# Fitting a minibinder to a winged helix-turn-helix protein

The target is a winged helix-turn-helix domain-containing protein from Micrococcales, possibly just one domain of it. Its site is mostly helical, with valines and aromatic rings among polar groups and several arginines.

Target sequence: MPEDTTLHVGRCVLDPVARELTCDGEPVQLSPRELQLAHLLMSHADRVVTRREALEAVWGSAARENVLDVYIRYLRARLGADAIATARGIGYRFLG

Starting binder, 81 residues: SKKEREALLSMLDDFMEMLAYPIGEDQIKFHKDIAKEVAKMPKLKKKGLEMLDAIEKDLDEEEPDAEVIKKKVKELRKFLQ

Structure prediction before any mutation:
Amino acid sequence: MPEDTTLHVGRCVLDPVARELTCDGEPVQLSPRELQLAHLLMSHADRVVTRREALEAVWGSAARENVLDVYIRYLRARLGADAIATARGIGYRFLG
Amino acid sequence: SKKEREALLSMLDDFMEMLAYPIGEDQIKFHKDIAKEVAKMPKLKKKGLEMLDAIEKDLDEEEPDAEVIKKKVKELRKFLQ
């Protein structure tokens, strides 16, 4: 009956309604901005999300070039170094 | 303008989140980005840059105190609102 909006990518499962992320069955605590970025990347895990797309979607008018790279490092620290792949010169892809 | 001020406030919110992580190059570089944006705002830049200079000194401490820095960032945010 309720629609299943959870995202399953690799080891990670995100429930965007509950704002809950688990990886390998373990809860991962994310800040609101980290969650927005994870949600975006997991929603498009079938392709590389470009730097421009990520910056506009998560930061909008507040976007600054280096903030994305900082938050990617934060996500990798919480999820594992291999959870997010860099496509050099293009953007990032969530692998889980 | 109102848009520029809102963007700056959002940058300060990101900076506050970064202070939950070990203080180092990320926070130092982001502080410089904030200072550049404040410098573009003639009405606010004199006091805003003074407050940012105080934050820079705290970031440059051998063992920076995140709670001291957070307090100053909150004061700067209020000034810029």
């Amino acid at each position: 009956m309720p629609e299943d909006t959870t995202l399953h990518v690799g080891r990670c499962v995100l429930d965007p309604v509950a704002r809950e992320l688990t990886c390998d069955g373990e809860p991962v605590q994310l800040s609101p901005r980290e969650l927005q970025l994870a949600h975006l990347l997991m929603s498009h895990a079938d392709r590389v999300v470009t730097r421009r797309e990520a910056l506009e979607a998560v930061w909008g008018s507040a976007a600054r070039e280096n903030v994305l790279d900082v938050y990617i490092r934060y996500l990798r620290a919480r999820l594992g170094a291999d959870a997010i792949a860099t496509a050099r010169g293009i953007g990032y892809r969530f692998l889980g | 303008s109102k848009k520029e001020r809102e963007a700056l406030l959002s940058m300060l919110d990101d900076f506050m989140e970064m202070l939950a992580y070990p203080i180092g190059e990320d926070q130092i570089k982001f502080h410089k980005d904030i200072a550049k944006e404040v410098a573009k705002m003639p009405k606010l830049k004199k006091k805003g840059l003074e407050m940012l200079d105080a934050i820079e000194k705290d970031l440059d401490e051998e063992e920076p105190d995140a709670e001291v820095i957070k307090k100053k960032v909150k004061e700067l945010r209020k000034f810029l609102q």

All structures and outcomes here are computed predictions, not measurements. Edits are always to the binder, and each variant is compared with the current lead, initially the starting design.

## The central helix face and its borders

Problem: Met18, in binder helix 1, rests against target Val70 and Tyr74. Would Met18Leu be expected to bind less well?

Solution: Yes, weaker binding is predicted. No reliable pose emerges; branched leucine may fit this surface less well than flexible methionine.

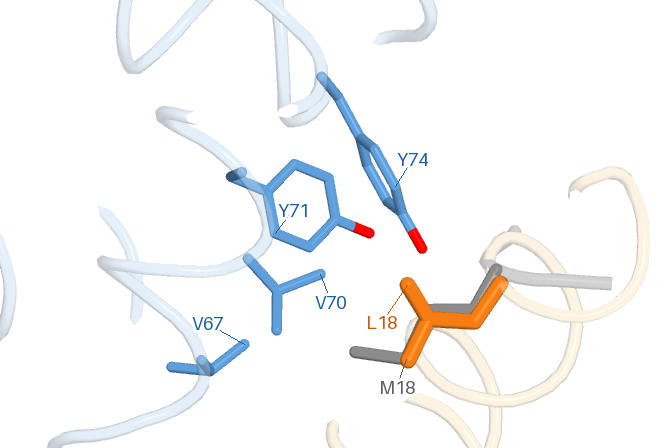
Met18Leu beside target Val67, Val70, Tyr71 and Tyr74, with the old side chain gray, the new one orange and target residues blue. The close-ups each come from a single predicted structure, whose polar contacts are dashed; the text follows the consensus of the predictions, so the two can differ.

Problem: Lys29, in helix 2, grazes target Asn66. Where does Lys29Arg stand against the current lead?

Solution: Behind it, by prediction. The pose is uncertain, and lysine's marginal contact does not explain the loss.

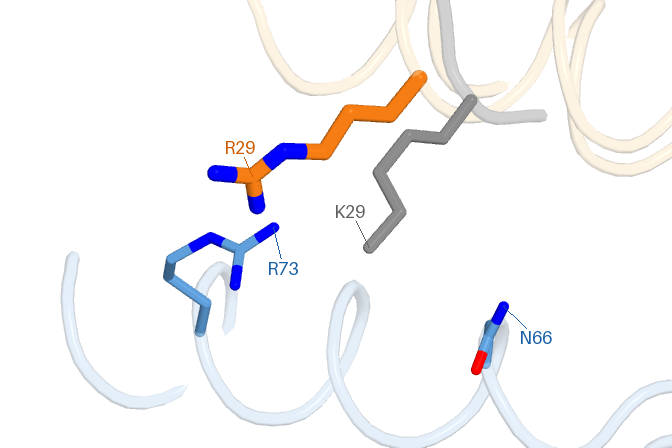
Lys29Arg near target Asn66 and Arg73.

Problem: Tyr21, in the binder's loop, hydrogen-bonds to target Glu34 and Arg78 and leans on Tyr74. Is Tyr21Phe a keep, a cut or a toss-up?

Solution: Cut; predicted binding worsens. No dependable pose remains. Only the hydroxyl is removed, suggesting that hydrogen bonding matters here.

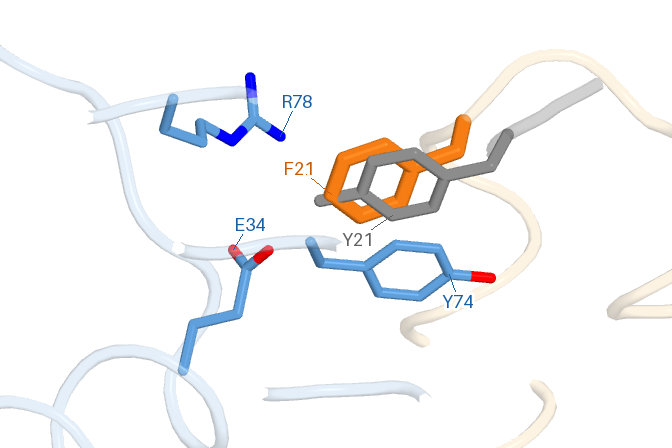
Tyr21Phe beside target Glu34, Tyr74 and Arg78.

Problem: Asp26, in helix 2, touches target Val70 and forms a salt bridge with Arg73. Does Asp26Ile improve the binder?

Solution: It appears not; modelled binding worsens. The new contacts are unresolved, but extra hydrophobic surface probably cannot replace the charge pair.

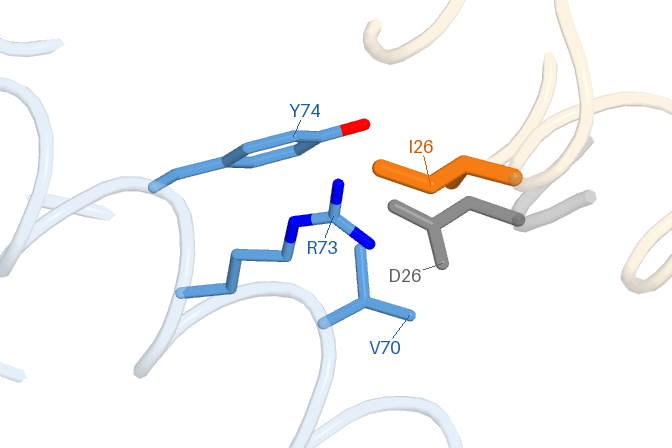
Asp26Ile beside target Val70, Arg73 and Tyr74.

Problem: Tyr21 engages target Glu34, Tyr74 and Arg78, while Asp33, in helix 2, hydrogen-bonds to target Asn66. Would switching to Tyr21Glu with Asp33Leu help?

Solution: No, a setback is predicted. The binder's placement is unclear. Losing the ring and putting an acid near target Glu34 could hurt, though either edit may be responsible.

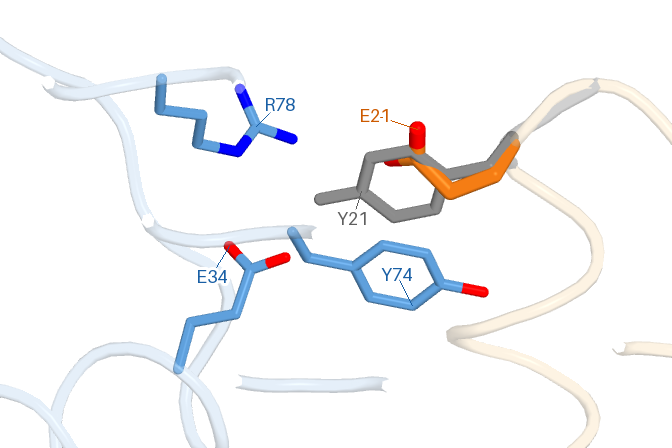
Tyr21Glu overlaid on the earlier pose, near target Glu34, Tyr74 and Arg78.

Problem: Met11, in helix 1, lies against target Arg64, and Phe30, in helix 2, against target Val67. Judging by predicted binding, is Met11Gln with Phe30Leu worth synthesizing?

Solution: Likely yes; it is predicted to bind better and becomes the current lead. Gln11 only brushes target Arg64, and Leu30 has no steady partner. Binder Asp33 replaces Glu37 in packing against that arginine, while binder Ala7 leaves target Ala62. These shifts do not readily explain the gain.

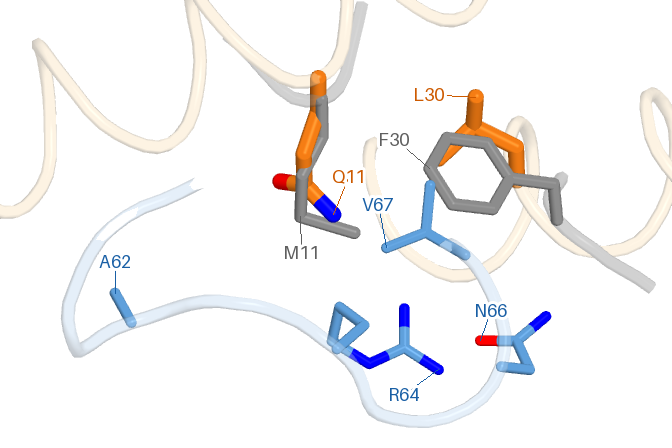
Met11Gln and Phe30Leu near target Ala62, Arg64, Asn66 and Val67.

Problem: Tyr21 contacts target Glu34, Tyr74 and Arg78; Asp26 contacts target Val70 and Arg73. Should Tyr21Val with Asp26Leu be expected to bind less well?

Solution: Yes, far weaker binding is expected. No convincing pose forms, plausibly because neither new side chain can bond with the charged partners.

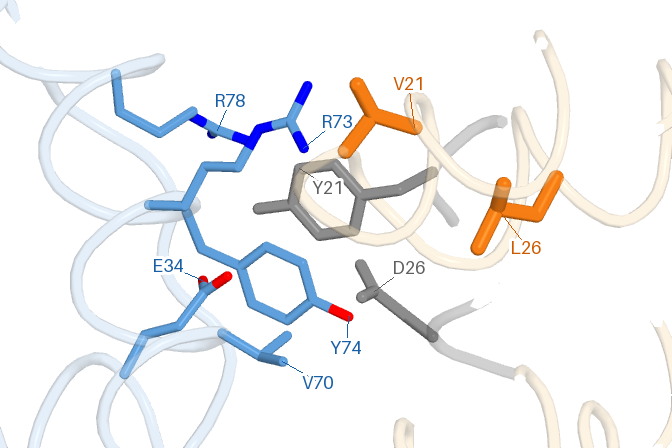
Tyr21Val and Asp26Leu near target Glu34, Val70, Arg73, Tyr74 and Arg78.

## Helix 1 and the adjoining loop

Problem: Gln11 skims target Arg64. Glu17, in helix 1, hydrogen-bonds to target Ser31, Tyr71 and the Arg33 backbone. Where does Gln11Glu with Glu17Gln stand?

Solution: Behind the current lead in predicted binding. Glu11 gains a salt bridge to target Arg64; Gln17 keeps target Ser31 and Tyr71 but loses Arg33. An added charge pair does not guarantee a net gain.

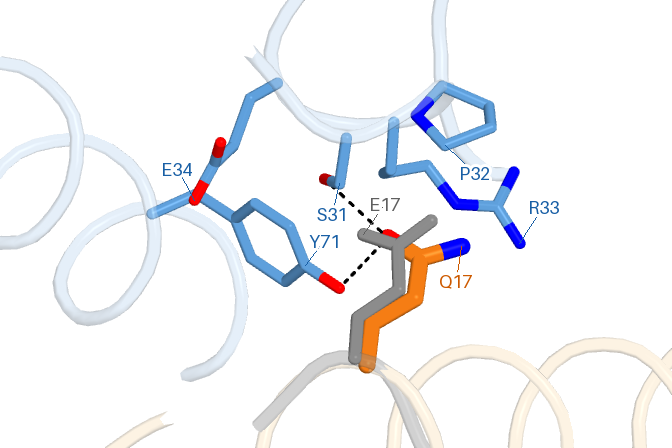
Glu17Gln among target Ser31, Pro32, Arg33, Glu34 and Tyr71.

Problem: Glu17 bonds to target Ser31, Arg33 and Tyr71, and Asp26 pairs with target Arg73. What is the call on Glu17Leu with Asp26Ser: keep, cut or indifferent?

Solution: Cut; computed binding falls sharply. The pose is unreliable, perhaps because two polar anchors disappear together.

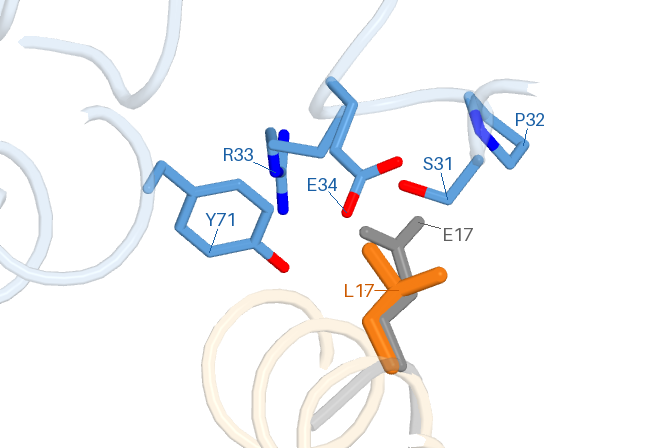
Glu17Leu overlaid on the earlier pose, near target Ser31, Arg33 and Tyr71.

Problem: Asp14, in helix 1, forms a salt bridge with target Arg33 and hydrogen-bonds to Trp59 and Tyr71. Binder Glu17 also reaches target Arg33 and Tyr71. Does Asp14Glu with Glu17Trp improve the design?

Solution: Apparently not; predicted binding is much worse. No trustworthy contacts emerge. A longer acid and a bulky ring may crowd this polar network.

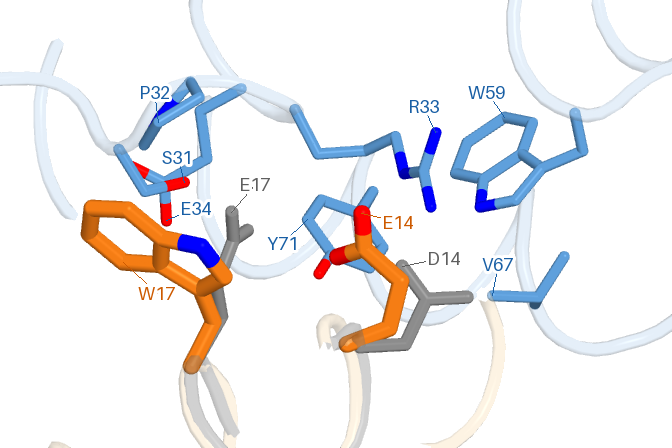
Asp14Glu and Glu17Trp overlaid on the earlier pose, near target Ser31, Arg33, Trp59 and Tyr71.

Problem: In helix 1, Ser10 hydrogen-bonds to target Arg33, which binder Asp13 scarcely reaches. Would swapping in Ser10Thr with Asp13Ile be an advance?

Solution: No, a large setback is predicted. The complex is poorly defined. Added branching or lost negative charge beside the arginine could contribute.

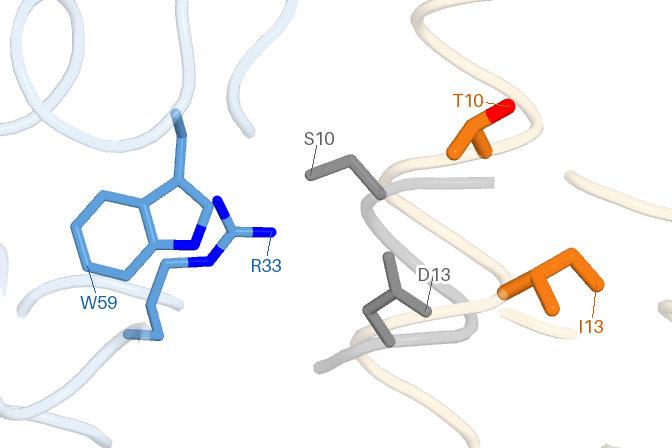
Ser10Thr and Asp13Ile overlaid on the earlier pose, near target Arg33 and Trp59.

Problem: Asp13 grazes target Arg33, and Tyr21 bonds to target Glu34 and Arg78. Is Asp13Ser with Tyr21Phe worth making?

Solution: No, it is predicted to bind far worse, with no settled pose. Tyr21Phe alone is already unfavorable in the starting design, so the missing hydroxyl probably contributes.

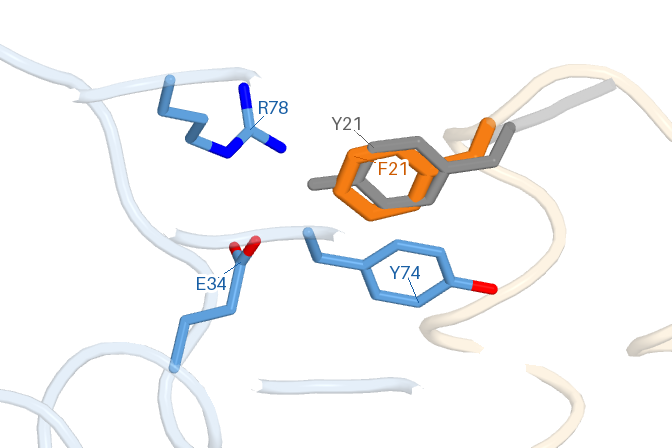
Tyr21Phe with target Glu34, Tyr74 and Arg78.

Problem: Glu17 meets target Ser31, Arg33 and Tyr71; Tyr21 meets target Glu34, Tyr74 and Arg78. Would Glu17Gln with Tyr21Trp be expected to bind less well?

Solution: No, better binding is predicted, and this becomes the current lead. Gln17 gives up the bond to target Tyr71 but adds packing against Pro32. Trp21 keeps the bond to target Glu34, loses that to Arg78, and spreads across Tyr74, Ala77 and Arg78. The broader ring may help, although neither edit is tested alone.

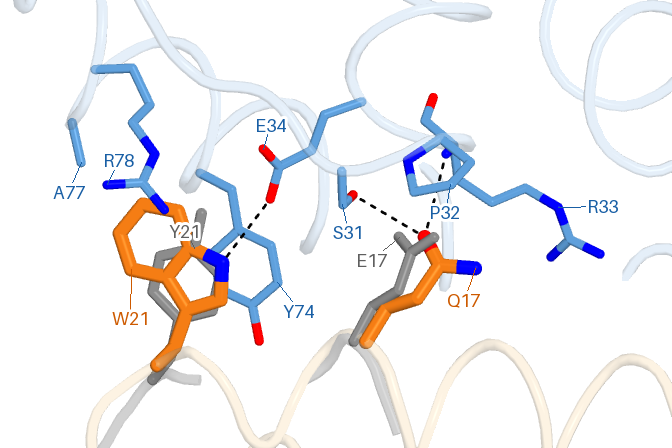
Glu17Gln and Tyr21Trp near target Ser31, Pro32, Glu34, Tyr74, Ala77 and Arg78.

Problem: Gln17 bonds to target Ser31 and the Arg33 backbone, while Lys29 brushes target Asn66. Where does Gln17Ile with Lys29Glu stand?

Solution: Far behind the current lead, as modelled. Its placement is doubtful. Isoleucine's inability to form side-chain hydrogen bonds may matter, as may the charge reversal.

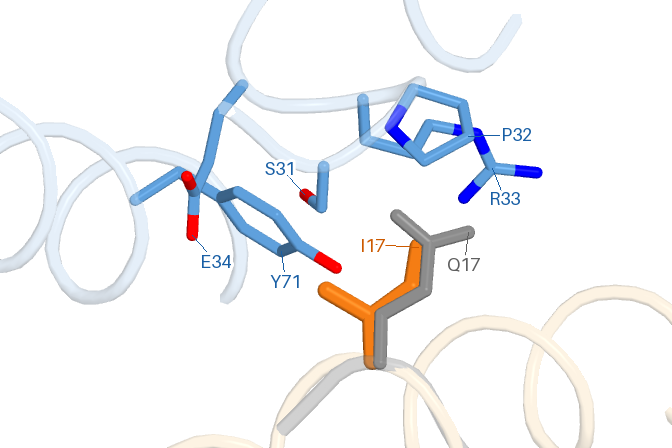
Gln17Ile overlaid on the earlier pose, near target Ser31, Pro32 and Arg33.

Problem: Gln17 lies along target Ser31, Pro32 and Arg33. Is Gln17Asp one to keep, cut or shrug at?

Solution: Keep; predicted binding improves, making this the current lead. Asp17 leaves target Pro32 and Arg33, hydrogen-bonds to Ser31 and Tyr71, and nestles against that tyrosine. A short carboxylate seems well suited to accepting bonds from these hydroxyls.

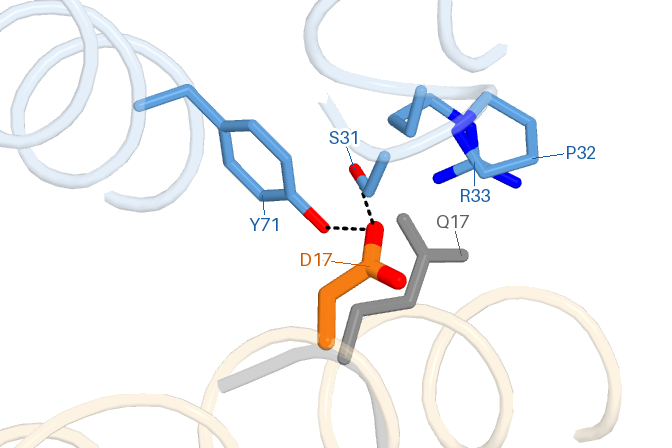
Gln17Asp among target Ser31, Pro32, Arg33 and Tyr71.

## The binder's loop and helix 2

Problem: Trp21 bonds to target Glu34 and covers Tyr74, Ala77 and Arg78. Binder Asp33 now forms a salt bridge with target Arg64. Does Trp21Tyr with Asp33Phe improve the binder?

Solution: It appears so in the prediction, and both edits carry forward. Tyr21 regains the hydrogen bond to target Arg78, and Phe33 rests on target Arg64. Binder Ala7 returns to target Ala62, whose backbone now bonds to binder Gln11. Aromatic packing on arginine may offset the lost salt bridge, but the credit cannot be divided.

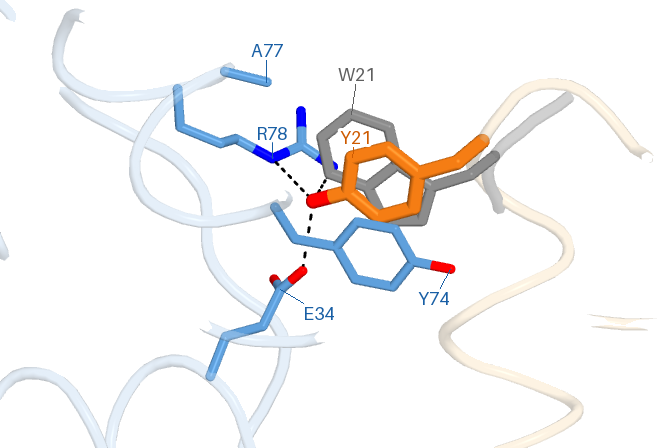
Trp21Tyr beside target Glu34, Tyr74, Ala77 and Arg78.

Problem: Leu30 and Phe33 now both press against target Arg64. Would moving to Leu30Lys with Phe33Glu improve matters?

Solution: No, the predicted change is lateral, and the current lead stays. Lys30 finds no stable partner, and Glu33 only skims target Arg64 and Glu65, suggesting that packing here is dispensable.

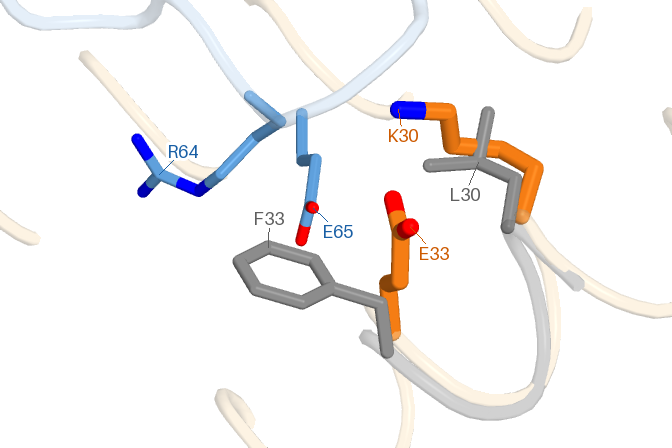
Leu30Lys and Phe33Glu near target Arg64 and Glu65.

## The whole interface

The best design carries Met11Gln, Glu17Asp, Phe30Leu and Asp33Phe. It is predicted to bind far better than the start, with a confidently modelled interface.

Final sequence: SKKEREALLSQLDDFMDMLAYPIGEDQIKLHKFIAKEVAKMPKLKKKGLEMLDAIEKDLDEEEPDAEVIKKKVKELRKFLQ

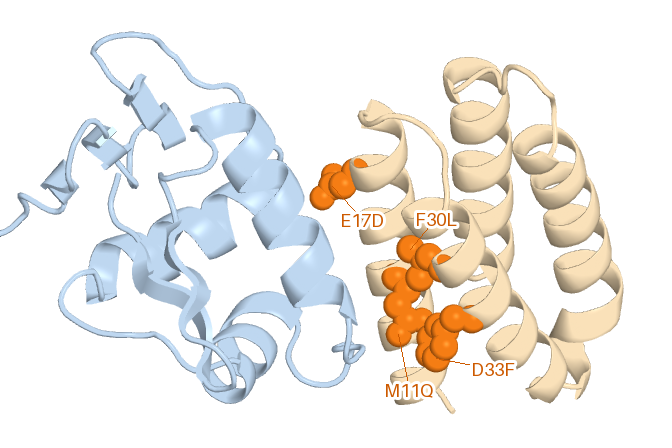
The final complex, with the target pale blue, the binder pale orange and side chains that differ from the start as orange spheres.

The predictions favor small polar side chains on helix 1: Ser10 and Asp14 facing target Arg33, with Asp14 also reaching target Trp59 and Tyr71, and Asp17 bridging target Ser31 and Tyr71. They also favor flexible Met18 against target Val70 and Tyr74, an acid at binder position 26 for target Arg73, and an aromatic hydrogen-bond donor at position 21, tyrosine or tryptophan, for target Glu34 and Tyr74.

Binder positions 30 and 33 appear more tolerant, whereas Lys29 and Asp13 are safer left alone despite their sparse contacts. Above all, the predictions argue against replacing the polar anchors at positions 17, 21 and 26 with purely hydrophobic side chains.